# Designing a minibinder against Cse2/CasB

This site on Cse2/CasB, a type I-E CRISPR-associated protein from Pseudomonadota, mixes nonpolar side chains with acidic and basic ones. That poses a chemical problem: burying nonpolar surface is favorable, but stripping water from nearby charges is costly.

Target sequence: MSPKTGPIAAAWWRDLQPCDEAGKPRRGDRAALARLRRCATVMEAAGEPAAIALCRRLGGTECDLGRAALIAAVLAHVRDNVGGLPVARQVGVQQDGKAAISDLRFRRLLQADTDDEQLIGFRRLVALAGHKLNVADLAASLWRWNDKQRRRWIYAYHEAPDFGTTADITANDADAVAFASEDASA

Starting binder, 70 residues: SKEEMIKKILKKVAELFEAGEIEYAFPYILVVLKHLGLLNEEIEEEVKKVFEENKDNEEKVIKFLAKLLS

Modelled complex:
Amino acid sequence: MSPKTGPIAAAWWRDLQPCDEAGKPRRGDRAALARLRRCATVMEAAGEPAAIALCRRLGGTECDLGRAALIAAVLAHVRDNVGGLPVARQVGVQQDGKAAISDLRFRRLLQADTDDEQLIGFRRLVALAGHKLNVADLAASLWRWNDKQRRRWIYAYHEAPDFGTTADITANDADAVAFASEDASA
Amino acid sequence: SKEEMIKKILKKVAELFEAGEIEYAFPYILVVLKHLGLLNEEIEEEVKKVFEENKDNEEKVIKFLAKLLS
Repeated sequence: MSPKTGPIAAAWWRDLQPCDEAGKPRRGDRAALARLRRCATVMEAAGEPAAIALCRRLGGTECDLGRAALIAAVLAHVRDNVGGLPVARQVGVQQDGKAAISDLRFRRLLQADTDDEQLIGFRRLVALAGHKLNVADLAASLWRWNDKQRRRWIYAYHEAPDFGTTADITANDADAVAFASEDASA
Repeated sequence: SKEEMIKKILKKVAELFEAGEIEYAFPYILVVLKHLGLLNEEIEEEVKKVFEENKDNEEKVIKFLAKLLS
């Protein structure tokens, strides 16, 4: 069984899109996307066939439908997949000091505890990023949004591009392998 | 209202039964119970048992859920 949450979710997301990676039109499933976008809660999303299909592809247990539904309802708002970097790097502090999501909004996102708080927060993140994000990384992050994942996001949000790991985020550096293993999903 | 919400939930369960998505009716109800703040180990096991014993009997499952959610 493949435990590759990110790639599986990205393939699921691509299957729904009205175009392929090259921008050529394809059928997709615009109705499924529209319904997922209109879900105001994870409960509503969990009843959608597309969210159930995602859960099935991820090999989730009956306890995992809520996480799959959250992912489906957030990913429906992503219009373009941009690989290469983790989402928190894509929206984080750049060389010019600007970020797509402010430090205040980023901290508020990290404080989202319930599934519905996360749905709202991550949809806002997607909108502030211009609906262009690393689909695989976003899905893998949301599948298990625990303290380890939050710390990975904090590090990536503040990390300068291409200069390697700095000592300014020293706590829990034992997670460095986890940072490296998932950032290539696309 | 609560009554309207329960009716929508039961309608969705019925739809899952009739669409042949029976294996996802139970997971859907787990999400509902969590959303409503009603989920615990005892309720989860009870609901699981009802679904396992009645997967060909939509009417019995719906009656059980109506009682559980009311």

Every structure, gain, loss and neutral effect here is a computational estimate rather than a measurement. Each mutant is built from and compared with the current lead, initially the starting binder. All mutations are in the binder.

## Y24→F

Y24, on binder helix 2, rests against target I52, C55 and R56. The mutation is predicted to stabilize the complex, and this mutant becomes the current lead. F24 keeps the same partners, suggesting that the ring does the work and the hydroxyl is costly to bury.

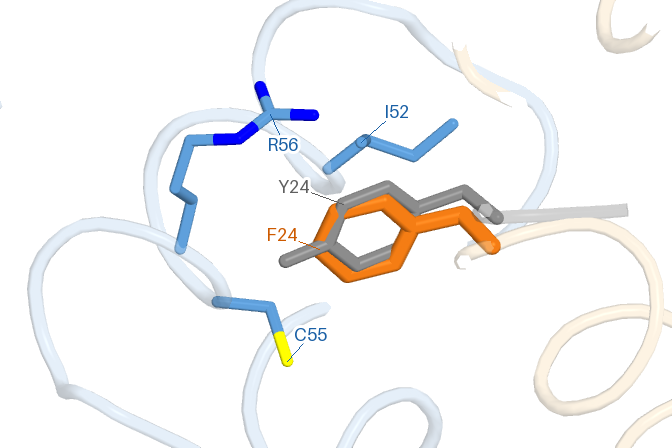
Y24→F beside target I52, C55 and R56, with the old side chain gray, the new one orange and target residues blue. Each close-up shows one of several predicted models, with close polar atoms joined by dashes; the description keeps to bonds found in a majority of the models.

## K12→L, Y28→W, H35→E, E44→T

K12, on helix 1, hydrogen-bonds to the backbone of target G47. On helix 2, Y28 covers target A46 and G47, while H35 touches target T41 and M43 and hydrogen-bonds to D116. E44, on helix 3, grazes target C63.

For this mutant, predicted association is strongly disfavored relative to the current lead. No reliable binding arrangement emerges. Lost hydrogen bonds and an acid near target D116 are plausible causes, but neither is isolated.

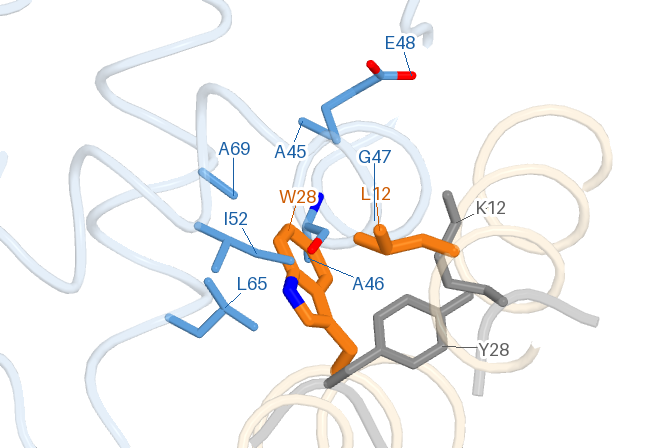
Y28→W and K12→L overlaid on the earlier pose, near target A46, G47 and E48.

## E44→K, K48→R

On helix 3, E44 skims target C63 and K48 forms a salt bridge with target E62. Together these mutations are expected to raise affinity, and both are kept. K44 and R48 each pair with target E62. Replacing an acid with a base near that carboxylate probably helps, though either mutation could contribute.

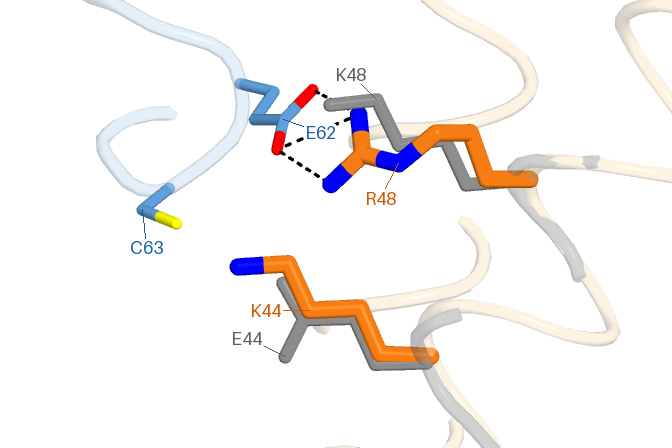
E44→K and K48→R with target E62 and C63.

## V32→A

V32, on helix 2, leans on target M43. The mutation seems binding-neutral in the prediction, so the current lead stands. A32 still reaches that methionine, which suggests that valine's extra methyl groups add little.

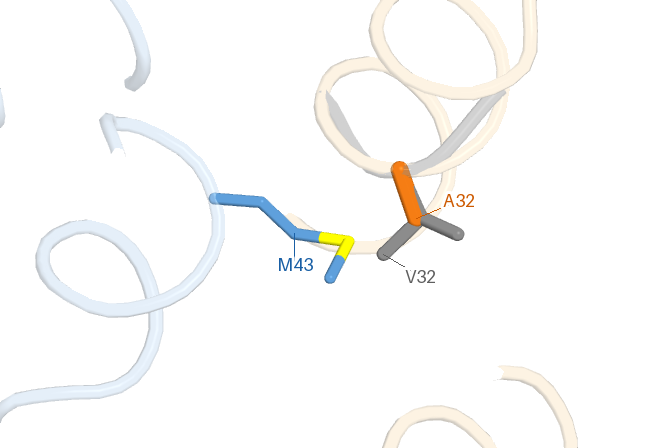
V32→A next to target M43.

## K12→A, P27→H, L30→Q, R48→S

K12 hydrogen-bonds to target G47. Helix 2 residues P27 and L30 touch target E62, P27 also meets target L65, and R48 pairs with the same glutamate. With these mutations, the modelled complex seems far more loosely bound, and they are dropped.

A12, Q30 and S48 make no lasting contact, and H27 retains only target E62. Binder L16 gains target I52, but other contacts disappear, including the salt bridge from E23 to target R56. The damage probably accumulates across several positions.

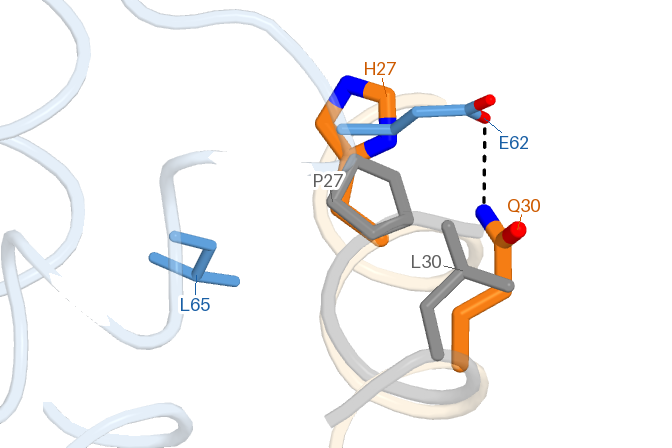
P27→H and L30→Q with target E62 and L65.

## F26→R, P27→M, Y28→Q, K34→H

Along helix 2, F26 touches target E62, P27 meets target E62 and L65, Y28 covers target A46 and G47, and K34 pairs with target D115. This mutant greatly underperforms the current lead in predicted binding and is discarded. It cannot be placed on the target with confidence. Removing two aromatic rings and a salt bridge may be too much at once.

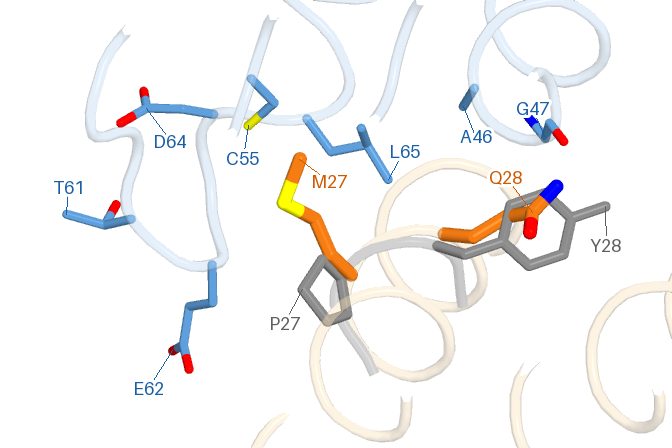
P27→M and Y28→Q overlaid on the earlier pose, near target A46, G47, E62 and L65.

## F17→M, P27→M, Y28→F, V32→A

F17, on helix 1, has no persistent target contact. P27 touches target E62 and L65, Y28 target A46 and G47, and V32 target M43. The combination is predicted to stabilize the complex, and all four mutations enter the current lead.

M27 adds target T61, F28 and A32 keep their partners, and M17 remains off the interface. Binder E23 loses its salt bridge to target R56. Methionine's reach and the removal of another hydroxyl may explain the gain, but credit is shared. P27→M also appears in the preceding mutant, so a group's outcome says little about any one member.

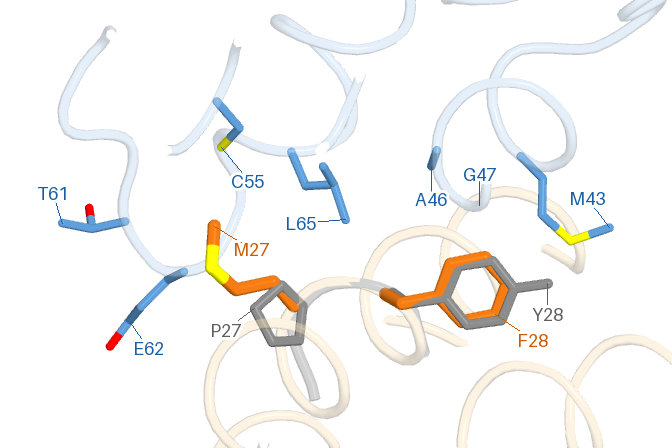
Y28→F and P27→M with target A46, G47, T61, E62 and L65.

## E21→R

E21, in the loop before helix 2, forms a salt bridge with target R56. This mutation is expected to lower affinity sharply and is not kept. R21 puts positive charge beside the target arginine, so attraction probably turns into repulsion.

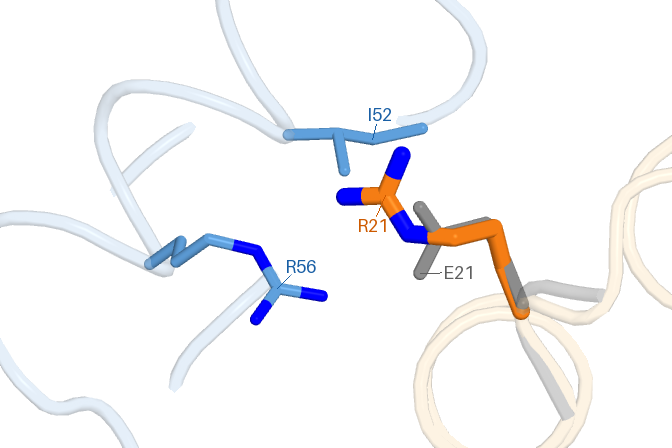
E21→R near target I52 and R56.

## V31→L

V31, on helix 2, sits among target M43, A46 and L65. In the prediction, leucine seems to hurt binding, so valine stays. L31 touches target M43 and G66 instead. Binder M5 and I9 lose target M43, and F28 trades target G47 for L65. The longer side chain apparently disturbs the packing around it.

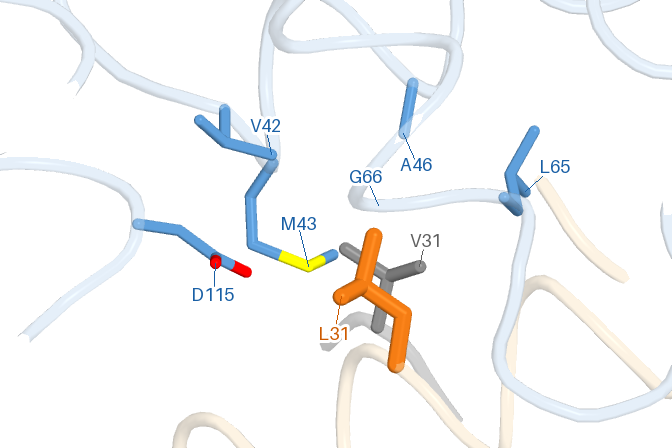
V31→L among target M43, A46, L65 and G66.

## I9→M, M27→F

I9, on helix 1, touches target M43, while M27 lies against target T61, E62 and L65. With both mutations, the computed complex seems much more loosely bound, and neither is retained. The new residues keep the same partners, although binder L30 loses target E62. These contacts do not readily explain so large a drop.

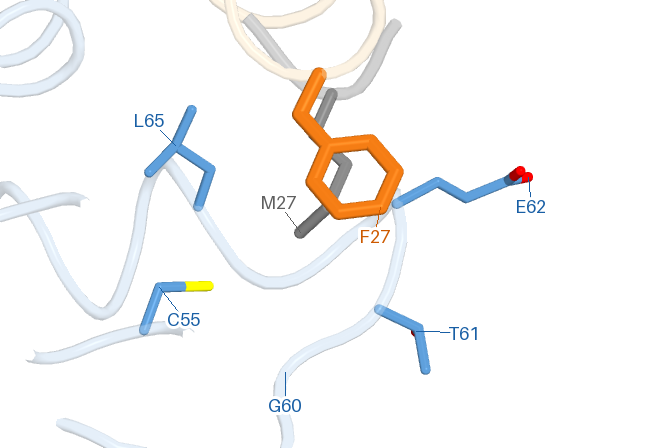
M27→F with target T61, E62 and L65.

## L16→F, F26→H, L30→N, R48→S

L16, on helix 1, brushes target I52. Around target E62, binder F26 makes glancing contact, L30 packs and R48 forms a salt bridge. This mutant underperforms the current lead in predicted binding and is set aside.

F16 settles against target I52, but H26, N30 and S48 hold no steady contact. Binder M27 and K44 also lose target E62. Releasing that glutamate likely outweighs the added packing.

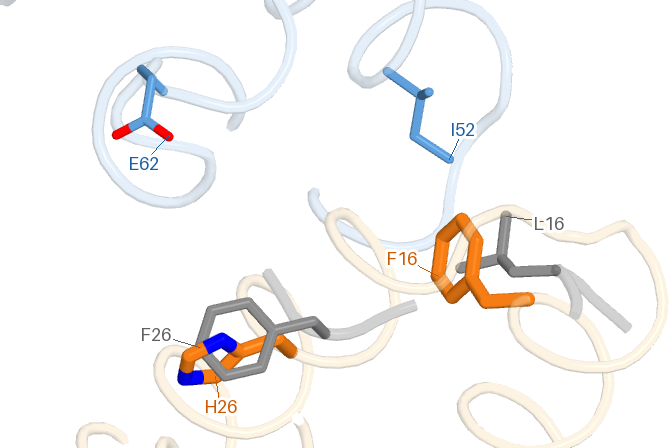
L16→F and F26→H with target I52 and E62.

## M5→F, V31→L, A32→F, K44→N

M5, on helix 1, joins V31 and A32 around target M43. V31 also meets target A46 and L65, and K44 pairs with target E62. These mutations are predicted to destabilize the complex severely, leaving the current lead in place.

L31 and F32 touch target M43, but F5 only grazes it, and N44 scarcely reaches target E62. Binder K34 and H35 lose their polar links to target D115 and D116. Crowding around the methionine may pry this end of the interface open.

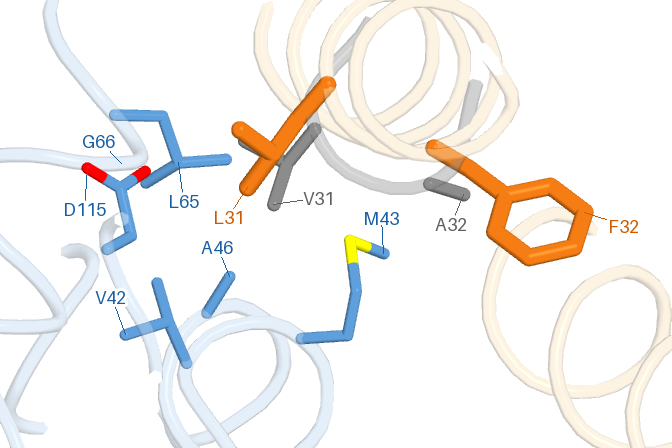
V31→L and A32→F near target M43, A46, G66 and D115.

## A32→W

A32 lies against target M43. With tryptophan here, modelled association is strongly disfavored relative to the current lead, so alanine remains. No dependable pose is found. Since alanine and valine perform alike, the likely explanation is a space that accepts small side chains but not a bulky ring.

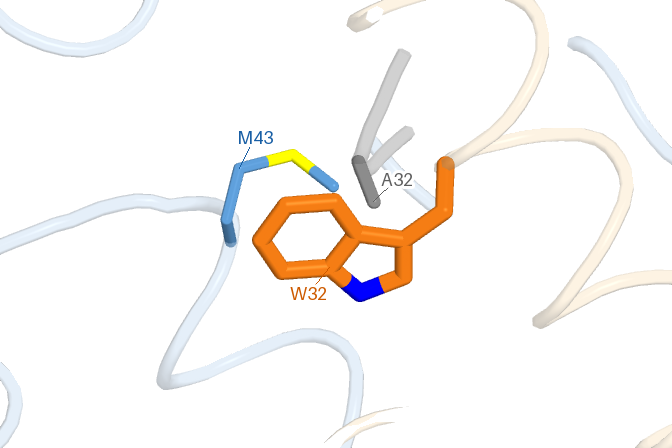
A32→W beside target M43.

## M27→F, V31→F

M27 contacts target T61, E62 and L65, and V31 contacts target M43, A46 and L65. The pair is expected to lower affinity and is not carried forward.

The binder shifts, with F27 also reaching target I52, C55 and R56, and F31 adding target G66. Binder K8 and K12 form salt bridges with target E44 and E48, respectively. However, M5 loses target M43, K12 its backbone hydrogen bond, and E21 its bridge to target R56. The rings seem to gain contacts at the expense of better ones.

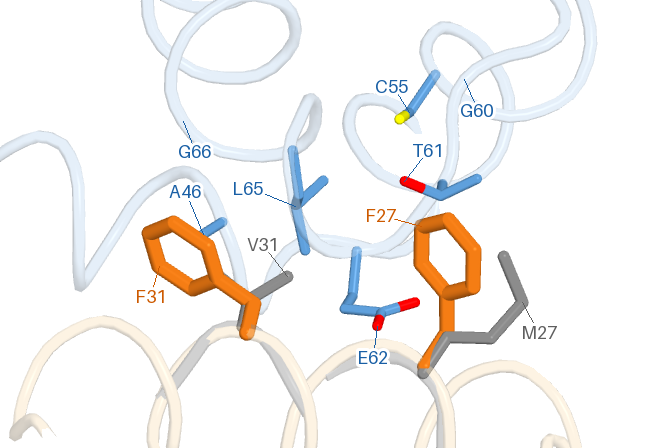
M27→F and V31→F near target A46, C55, E62, L65 and G66, with the old binder overlaid on the new pose.

## L30→I

L30, on helix 2, rests on target E62. The computed effect seems binding-neutral, and leucine is retained. I30 only brushes target E62 and C63, suggesting that close packing here is not essential.

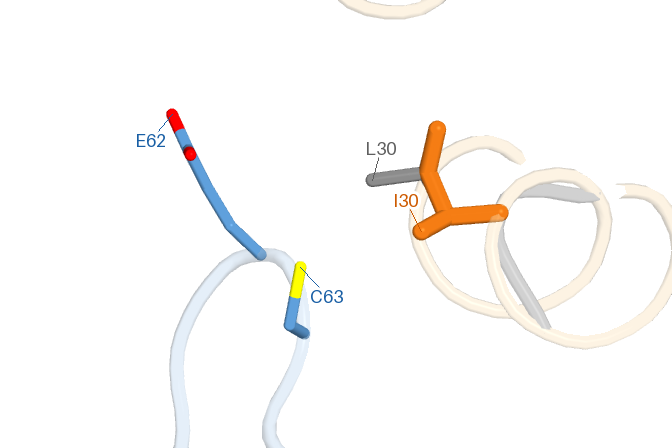
L30→I with target E62 and C63.

## What this target wants from a binder

The best design carries F17→M, Y24→F, P27→M, Y28→F, V32→A, E44→K and K48→R. It is predicted to bind far better than the starting binder, with a confidently modelled interface.

Final sequence: SKEEMIKKILKKVAELMEAGEIEFAFMFILVALKHLGLLNEEIKEEVRKVFEENKDNEEKVIKFLAKLLS

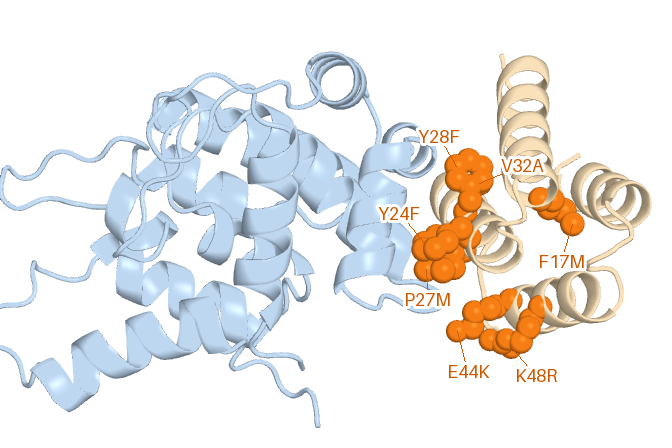
The final complex, with the target pale blue, the binder pale orange and side chains that differ from the start as orange spheres.

The predictions favor a nonpolar face on binder helix 2: F24 against target I52, C55 and R56, flexible M27 against target T61, E62 and L65, and F28 over target A46 and G47. Near target M43 they favor compact residues, with valine at binder position 31 and alanine or valine at 32, flanked by M5 and I9. Position 30 accepts leucine or isoleucine.

Around this face, the favored design has complementary polar groups: acidic E21 for target R56, basic K44 and R48 for target E62, K34 for target D115, and hydrogen bonds from K12 and H35 to target G47 and D116, respectively.

The clearest things to avoid, each isolated by a single mutation, are a positive charge at binder position 21, a longer side chain at 31 and a large ring at 32. The predictions also disfavor rings at 27 and removal of the other polar contacts, though that evidence comes only from combined mutations.